Biochemist: How does an antibody grip a surface where greasy aromatic and aliphatic side chains lie beside polar groups that need water or a hydrogen-bonding partner? That is the problem posed by this DUF551 domain-containing protein from Enterobacterales.

The target sequence is: MNWTSVKFKMPETTKMISWFIVNTAKGVGVTTYSPLDGFSTTVFIDNSEYHGVEVTHWIPIPPPPAE

The starting antibody Fv is: VH: EVQLVESGGGLVQPGGSLRLSCAASGFTFSSYKMNWVRQAPGKGLEWVGEIGTKLGEYTTHYAESVKGRFTISRDDSKNSLYLQMNSLKTEDTAVYYCARPLSILEILIGLARYIDPWGQGTTVTVSS VL: DIVMTQTPLSLSVTPGQPASISCKSSQSLLLLKEFNRLNWVLQKPGQSPQRLIYEASKRASGVPDRFSGSGSGTDFTLKISRVEAEDVGVYYCMQERSGLTFGQGTKLEIK

In silico complex, binder last:
């Protein structure tokens, strides 16, 4: 899927908090985004929590697979 | 489909050693902290220990009851988790399971409800 | 280690009646202000454990809606609205915030 750089644009969302797949220097993970605060620096990578992690790129969470 | 298959159990005398294996499939094994859990006959489920990922430097943690006697290792190239059990005691008699947590991503994309990490386990009997 | 404390340790219930099991953790299981890393697991006689509830309140696939979970942080409850004979077994709360530790188990029996 296509990565979007945070330097190109941020997510456009009406939700106070939304989840995204993110790229970081520590690897690919998931974190939250809000329009007010941007991406959280607490990121889950390798099913582990990392703090102080800067997001460089993002992808929207895909919808669940159909049954 | 997520599967965890334990093997290597058997009958061993007190003071002996045994090595258990867990074969993983259906997920990116190297991305998950892995755990051993056991259940003694007629008793509850008891956490034995965990091993982290490469990013977490493969750090291990153990329940007090097994510290110094048990060693957890993993081989990410073989999708395999191991438990080396030394200085075995009769109270180590149990069914041993490998297990892993659900990921936040699995929850967010709606897959977590279909994931049941429990295999049949492998039985270790420590008896004279 | 996160210690999980479960009450009661035993229940004897007439079929059709409700049951309730409490689980308390020594540390908060709430992650990122959203994810309660708490599961409920049932072990039926002679079987491997099976997941009933994940994230404190979400039912696993195939679990009847008479099972419901609630709570957040450190206090959690599993409820069975109408106990059936097939619900016999031992119920464990299991946390996955740090390691995979369990409550002592609650044995559910039919009266």
């Amino acid at each position: 899927m296509n990565w979007t750089s945070v330097k190109f644009k941020m997510p456009e969302t009406t939700k106070m908090i939304s989840w995204f797949i993110v790229n970081t220097a520590k690897g690919v993970g998931v974190t939250t985004y809000s329009p007010l605060d941007g991406f959280s620096t607490t990121v889950f990578i390798d099913n582990s929590e990392y703090h102080g992690v800067e997001v460089t790129h993002w992808i929207p969470i895909p919808p669940p697979p159909a049954e | 489909e997520v599967q965890l298959v334990e093997s290597g159990g058997g009958l061993v005398q007190p003071g002996g050693s045994l090595r258990l294996s867990c074969a993983a499939s259906g997920f990116t094994f190297s991305s998950y902290k892995m755990n051993w859990v056991r259940q003694a006959p007629g008793k509850g489920l008891e956490w034995v220990g965990e091993i982290g990922t490469k990013l977490g430097e493969y750090t291990t943690h153990y329940a007090e009851s097994v510290k110094g006697r048990f060693t957890i290792s993993r081989d990410d190239s073989k999708n395999s988790l191991y438990l080396q059990m030394n200085s075995l005691k009769t109270e180590d008699t149990a069914v041993y399971y490998c297990a892993r947590p659900l990921s936040i991503l699995e929850i967010l994309i709606g897959l977590a409800r279909y994931i049941d990490p429990w295999g049949q386990g492998t039985t270790v009997t420590v008896s004279s | 280690d996160i210690v999980m404390t479960q009450t009661p340790l035993s229940l004897s219930v007439t079929p059709g009646q409700p049951a309730s099991i409490s689980c308390k953790s020594s540390q908060s299981l709430l992650l990122l202000k959203e994810f309660n890393r708490l599961n409920w697991v049932l072990q039926k006689p002679g079987q491997s454990p099976q997941r009933l509830i994940y994230e404190a309140s979400k039912r696993a696939s195939g679990v009847p809606d008479r099972f419901s979970g609630s709570g957040s942080g450190t206090d959690f409850t599993l409820k069975i609205s109408r106990v059936e004979a097939e619900d016999v077994g031992v119920y464990y709360c299991m946390q996955e915030r740090s390691g995979l530790t369990f409550g002592q188990g609650t044995k559910l029996e039919i009266k």

Structural biologist: Every structure and outcome here is predicted, and none is measured. Numbering runs sequentially along each chain, with binder residues marked heavy or light. Initially, CDR-H3 and CDR-L1 cover the target's nonpolar strand residues around W19 and F44, while CDR-H1 and CDR-H2 meet the stretch from I45 to Y50.

Biochemist: How does heavy I109T look for binding?

Structural biologist: Unremarkable, with predicted binding about unchanged. This CDR-H3 isoleucine rests against target P62, and threonine does too. A smaller, partly polar side chain seems tolerated, but the starting design remains the parent, the best design so far and the base for each edit.

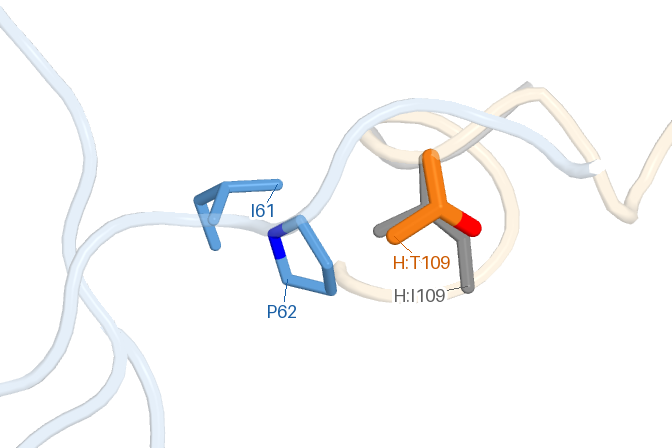
Heavy I109T near target I61 and P62, with the old side chain gray, the new one orange and target residues blue. Here and below, any dashes link polar atoms that lie close in one sampled model; the discussion ignores those that don't recur across predictions.

Biochemist: Is heavy I109V likely to make the binder stickier toward the target?

Structural biologist: No, likely about the same. Valine, one carbon shorter, trades packing against target P62 for glancing contact with I61, P62 and P64. That suggests little depends on a snug fit here.

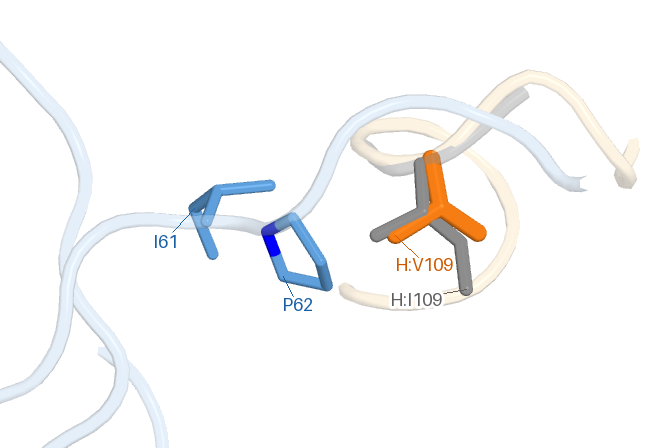
Heavy I109V beside target I61 and P62.

Biochemist: Does heavy I104L render the binder less effective at binding?

Structural biologist: No, it is predicted to be about equally effective. In CDR-H3, isoleucine touches target W19, V30 and F44. Leucine keeps only F44 but adds a backbone hydrogen bond to N47, so the loss and gain may offset each other.

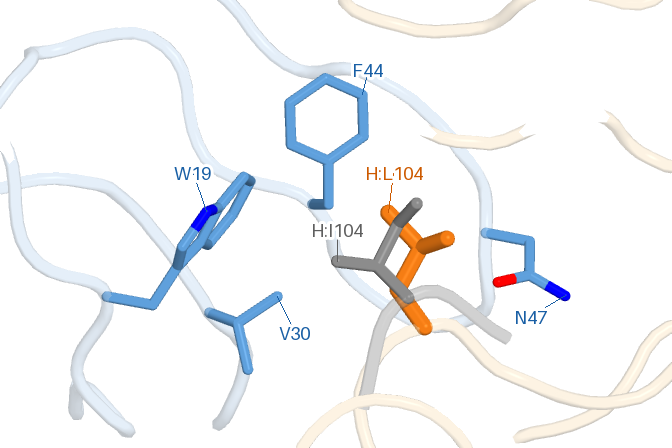
Heavy I104L with target W19, V30, F44 and N47.

Biochemist: What is the outlook for heavy L108K?

Structural biologist: Poor; modelled binding deteriorates. This CDR-H3 leucine lies against target W19. The lysine variant cannot be placed reliably, so its contacts are unknown. Burying a charge where leucine meets the indole ring could be costly, though that is only an inference.

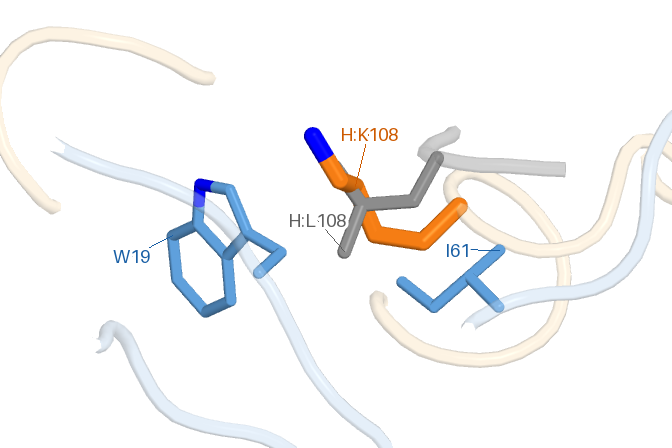
Heavy L108K near target W19 and I61.

Biochemist: Would heavy L108V make it stickier?

Structural biologist: No, likely less sticky. Again there is no trustworthy bound arrangement to compare with leucine's contact on target W19. Valine is uncharged, so charge cannot explain both results; leucine's reach and shape may matter.

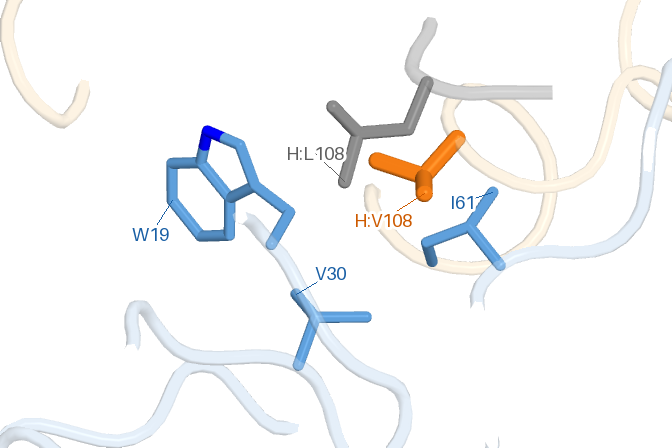
Heavy L108V with target W19, V30 and I61.

Biochemist: Does heavy Y114R leave the binder less effective?

Structural biologist: No, computed binding is much the same. The CDR-H3 tyrosine lies against target E67 and hydrogen-bonds to it, whereas arginine only grazes P65 and E67, despite its complementary charge. Elsewhere, heavy K33 and heavy T53 gain hydrogen bonds to target S48 and D46 respectively, and heavy L55 meets target K26, perhaps compensating.

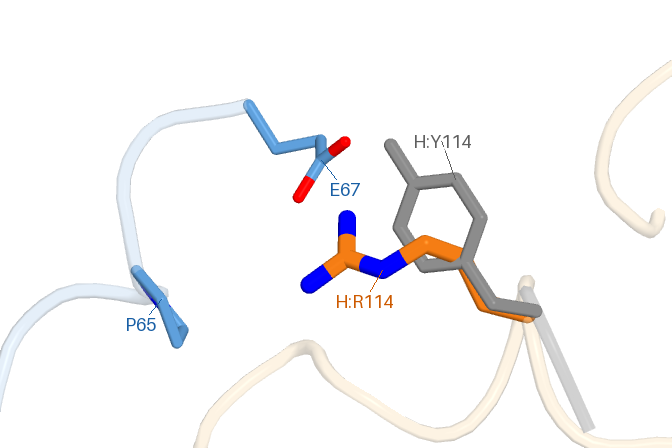
Heavy Y114R near target P65 and E67, with the old binder laid onto the new pose.

Biochemist: How does heavy I104P look?

Structural biologist: Very promising: predicted binding improves greatly, and this becomes the parent. Proline retains target W19 and F44 while giving up V30. In CDR-H1, heavy S31 gains contact with target D46, and heavy K33 gains packing and a backbone hydrogen bond with target N47. Proline restricts the backbone as isoleucine and leucine cannot, so it may hold CDR-H3 in a shape that also seats the neighbouring loop.

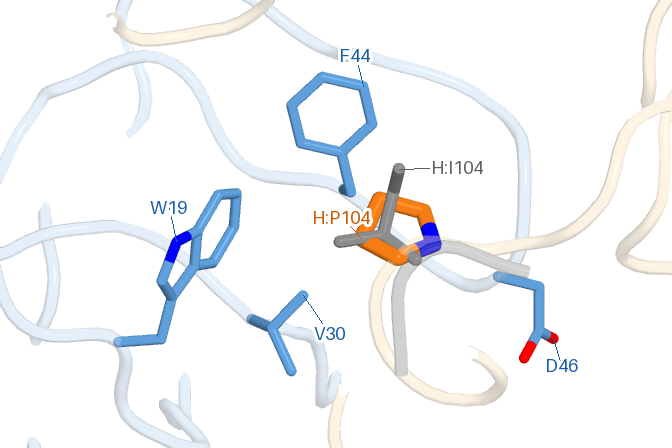
Heavy I104P among target W19, V30, F44 and D46.

Biochemist: Is heavy G56A likely to add stickiness?

Structural biologist: No, likely little change. Glycine in CDR-H2 only brushes target Y50, as does alanine. The extra methyl group appears to fit without finding useful surface to cover.

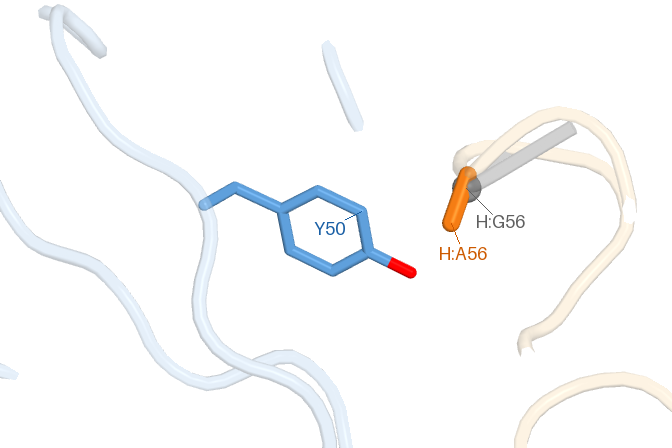
Heavy G56A beside target Y50.

Biochemist: Does light L32M make binding less effective?

Structural biologist: Yes, less effective in the model. This CDR-L1 leucine fits against target W19, T32, T42 and F44; methionine keeps just the two aromatics. Light K33 and light E34 lose target I17, and heavy K33 loses its packing against N47, although heavy L105 and heavy L108 pick up target I21 and V30. Branched leucine probably fills this spot better than a flexible, unbranched chain.

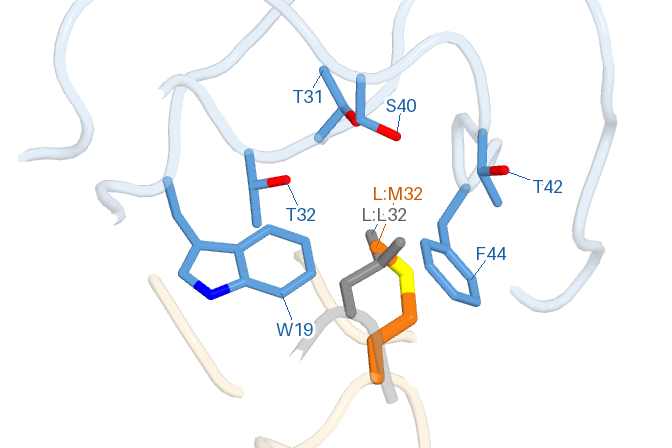
Light L32M with target W19, T31, T32, S40, T42 and F44.

Biochemist: How does binding look with light L31I?

Structural biologist: Promising: it is expected to improve, and the edit joins the parent. Both side chains sit against target F44 from CDR-L1, and the salt bridge from light R97 to target E49 disappears. Branching nearer the backbone might suit the ring better, but the contacts do not explain the gain.

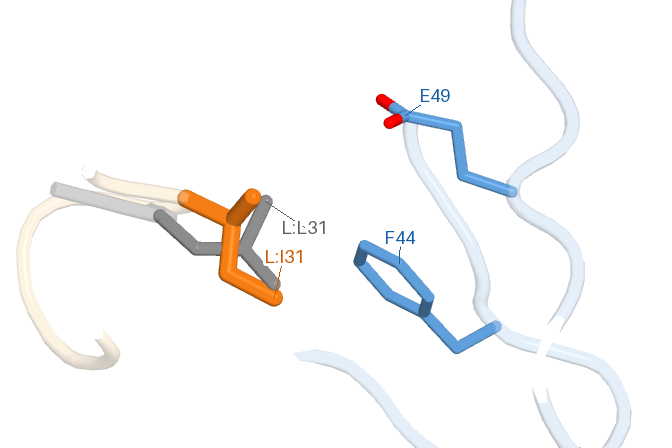
Light L31I with target F44 and E49.

Biochemist: Should light K33G make the binder stickier?

Structural biologist: No, it likely stays about level. The CDR-L1 lysine leans on target I17, while glycine makes no lasting contact. Heavy L105 and heavy I109 gain packing against target I21 and P62, which may make up the difference. The parent keeps its lysine.

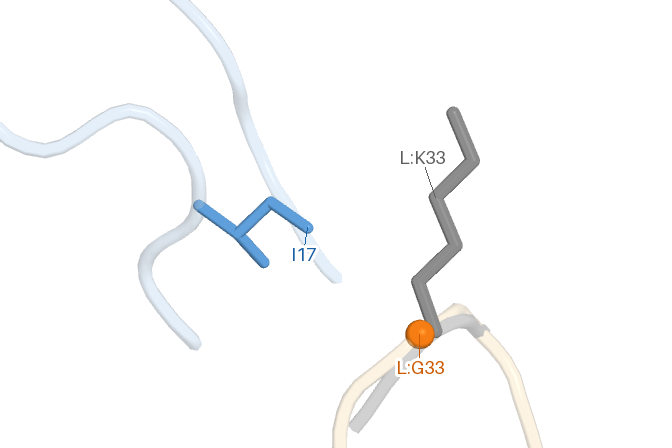
Light K33G near target I17.

Biochemist: On the other chain, does heavy K33Q render the binder less effective?

Structural biologist: Yes, far less effective, by prediction. Lysine's packing and backbone hydrogen bond with target N47 give way to a glutamine hydrogen bond with S48. Heavy S31 and heavy Y32 also lose their hold on target D46. New contacts from heavy L55 to target I45 and heavy L108 to target V30 apparently cannot replace that CDR-H1 network.

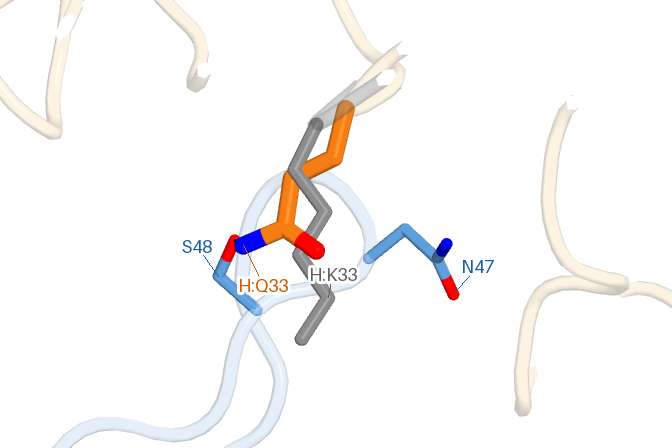
Heavy K33Q beside target N47 and S48.

Biochemist: What are the prospects for heavy S31E?

Structural biologist: Poor; computed binding weakens. Serine touches target D46 and hydrogen-bonds to it. Glutamate still touches it but brings two negative charges together, a plausible source of repulsion. Heavy T53 also loses its hydrogen bond to target Y50. The decline comes despite added CDR-H3 packing against target I21 and P62 and the return of the light R97 salt bridge.

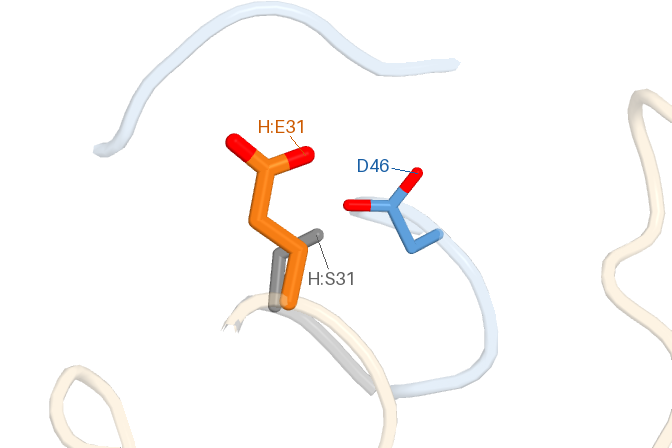
Heavy S31E next to target D46.

Biochemist: Is heavy T53V likely to give a stickier binder?

Structural biologist: No, likely much less sticky. This CDR-H2 threonine hydrogen-bonds to target Y50. Valine is similar in size, with a methyl replacing the hydroxyl, and finds no stable contact. Heavy Y32 comes away from target D46 and N47, and heavy K33 loses its backbone bond to N47, even as CDR-H3 gains contacts with target I21, V30 and P62. The hydroxyl may help align the whole polar side of the interface.

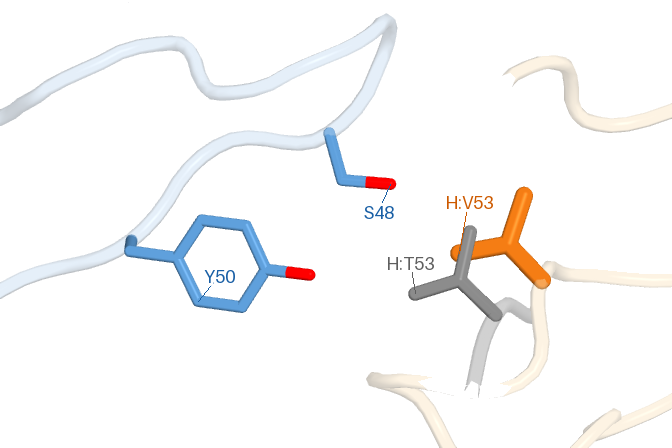
Heavy T53V near target S48 and Y50.

Biochemist: Does light F35L make the binder less effective?

Structural biologist: No, it is predicted to be more effective, and the edit is carried into the parent. Phenylalanine and leucine both meet target W19 from CDR-L1. The smaller leucine might settle more easily against the indole, but the contacts alone leave the reason open.

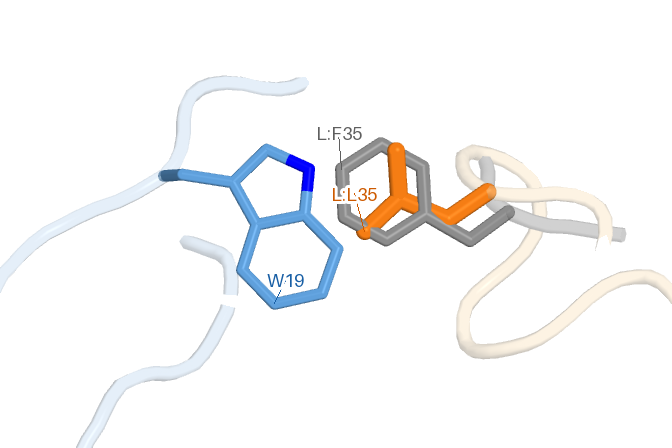
Light F35L beside target W19.

Biochemist: How does heavy L108V look in a trial on this parent?

Structural biologist: Very poor; modelled binding deteriorates sharply. Valine touches target W19 and I61 just as leucine does, while heavy T53 loses its hydrogen bond to target Y50. Keeping the same neighbours need not mean fitting them equally well, and a need for leucine's shape would agree with the earlier trials here.

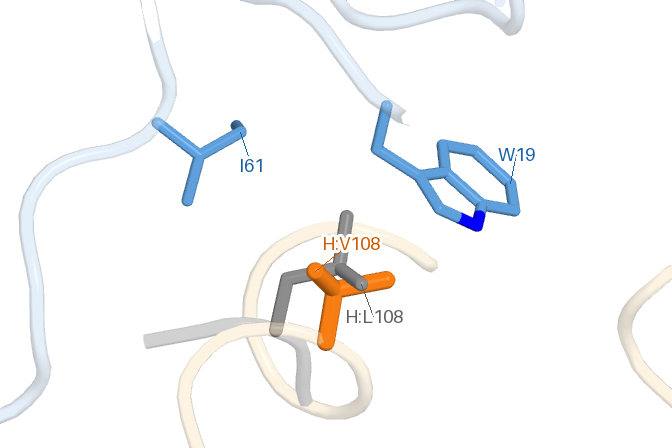
Heavy L108V with target W19 and I61.

Biochemist: Which design comes out best overall?

Structural biologist: The one carrying heavy I104P, light L31I and light F35L. It is predicted to bind far better than the start, with a confidently modelled interface.

Its sequence is: VH: EVQLVESGGGLVQPGGSLRLSCAASGFTFSSYKMNWVRQAPGKGLEWVGEIGTKLGEYTTHYAESVKGRFTISRDDSKNSLYLQMNSLKTEDTAVYYCARPLSPLEILIGLARYIDPWGQGTTVTVSS VL: DIVMTQTPLSLSVTPGQPASISCKSSQSLLILKELNRLNWVLQKPGQSPQRLIYEASKRASGVPDRFSGSGSGTDFTLKISRVEAEDVGVYYCMQERSGLTFGQGTKLEIK

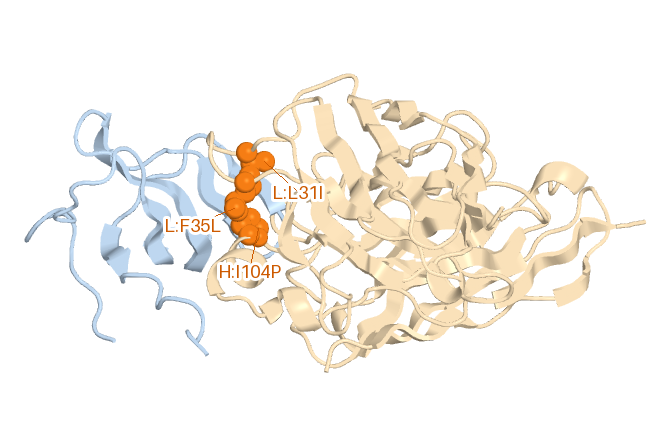
The whole final complex, with the target pale blue, the binder pale orange and side chains that differ from the start as orange spheres.

Biochemist: So what does this target want from a binder?

Structural biologist: The predictions favor closely fitted nonpolar side chains over target W19 and F44: proline at heavy 104, leucine at heavy 108, isoleucine at light 31, and leucines at light 32 and 35. Being hydrophobic is not enough, since valine at heavy 108 and methionine at light 32 both fare worse.

Along target D46, N47 and Y50, they favor small hydroxyl side chains at heavy 31 and 53 and lysine at heavy 33. They argue against an acid beside D46, lysine at heavy 108, or trading the polar network for extra packing elsewhere. Heavy 56, 109 and 114 and light 33 tolerate the substitutions tried, with no clear predicted benefit.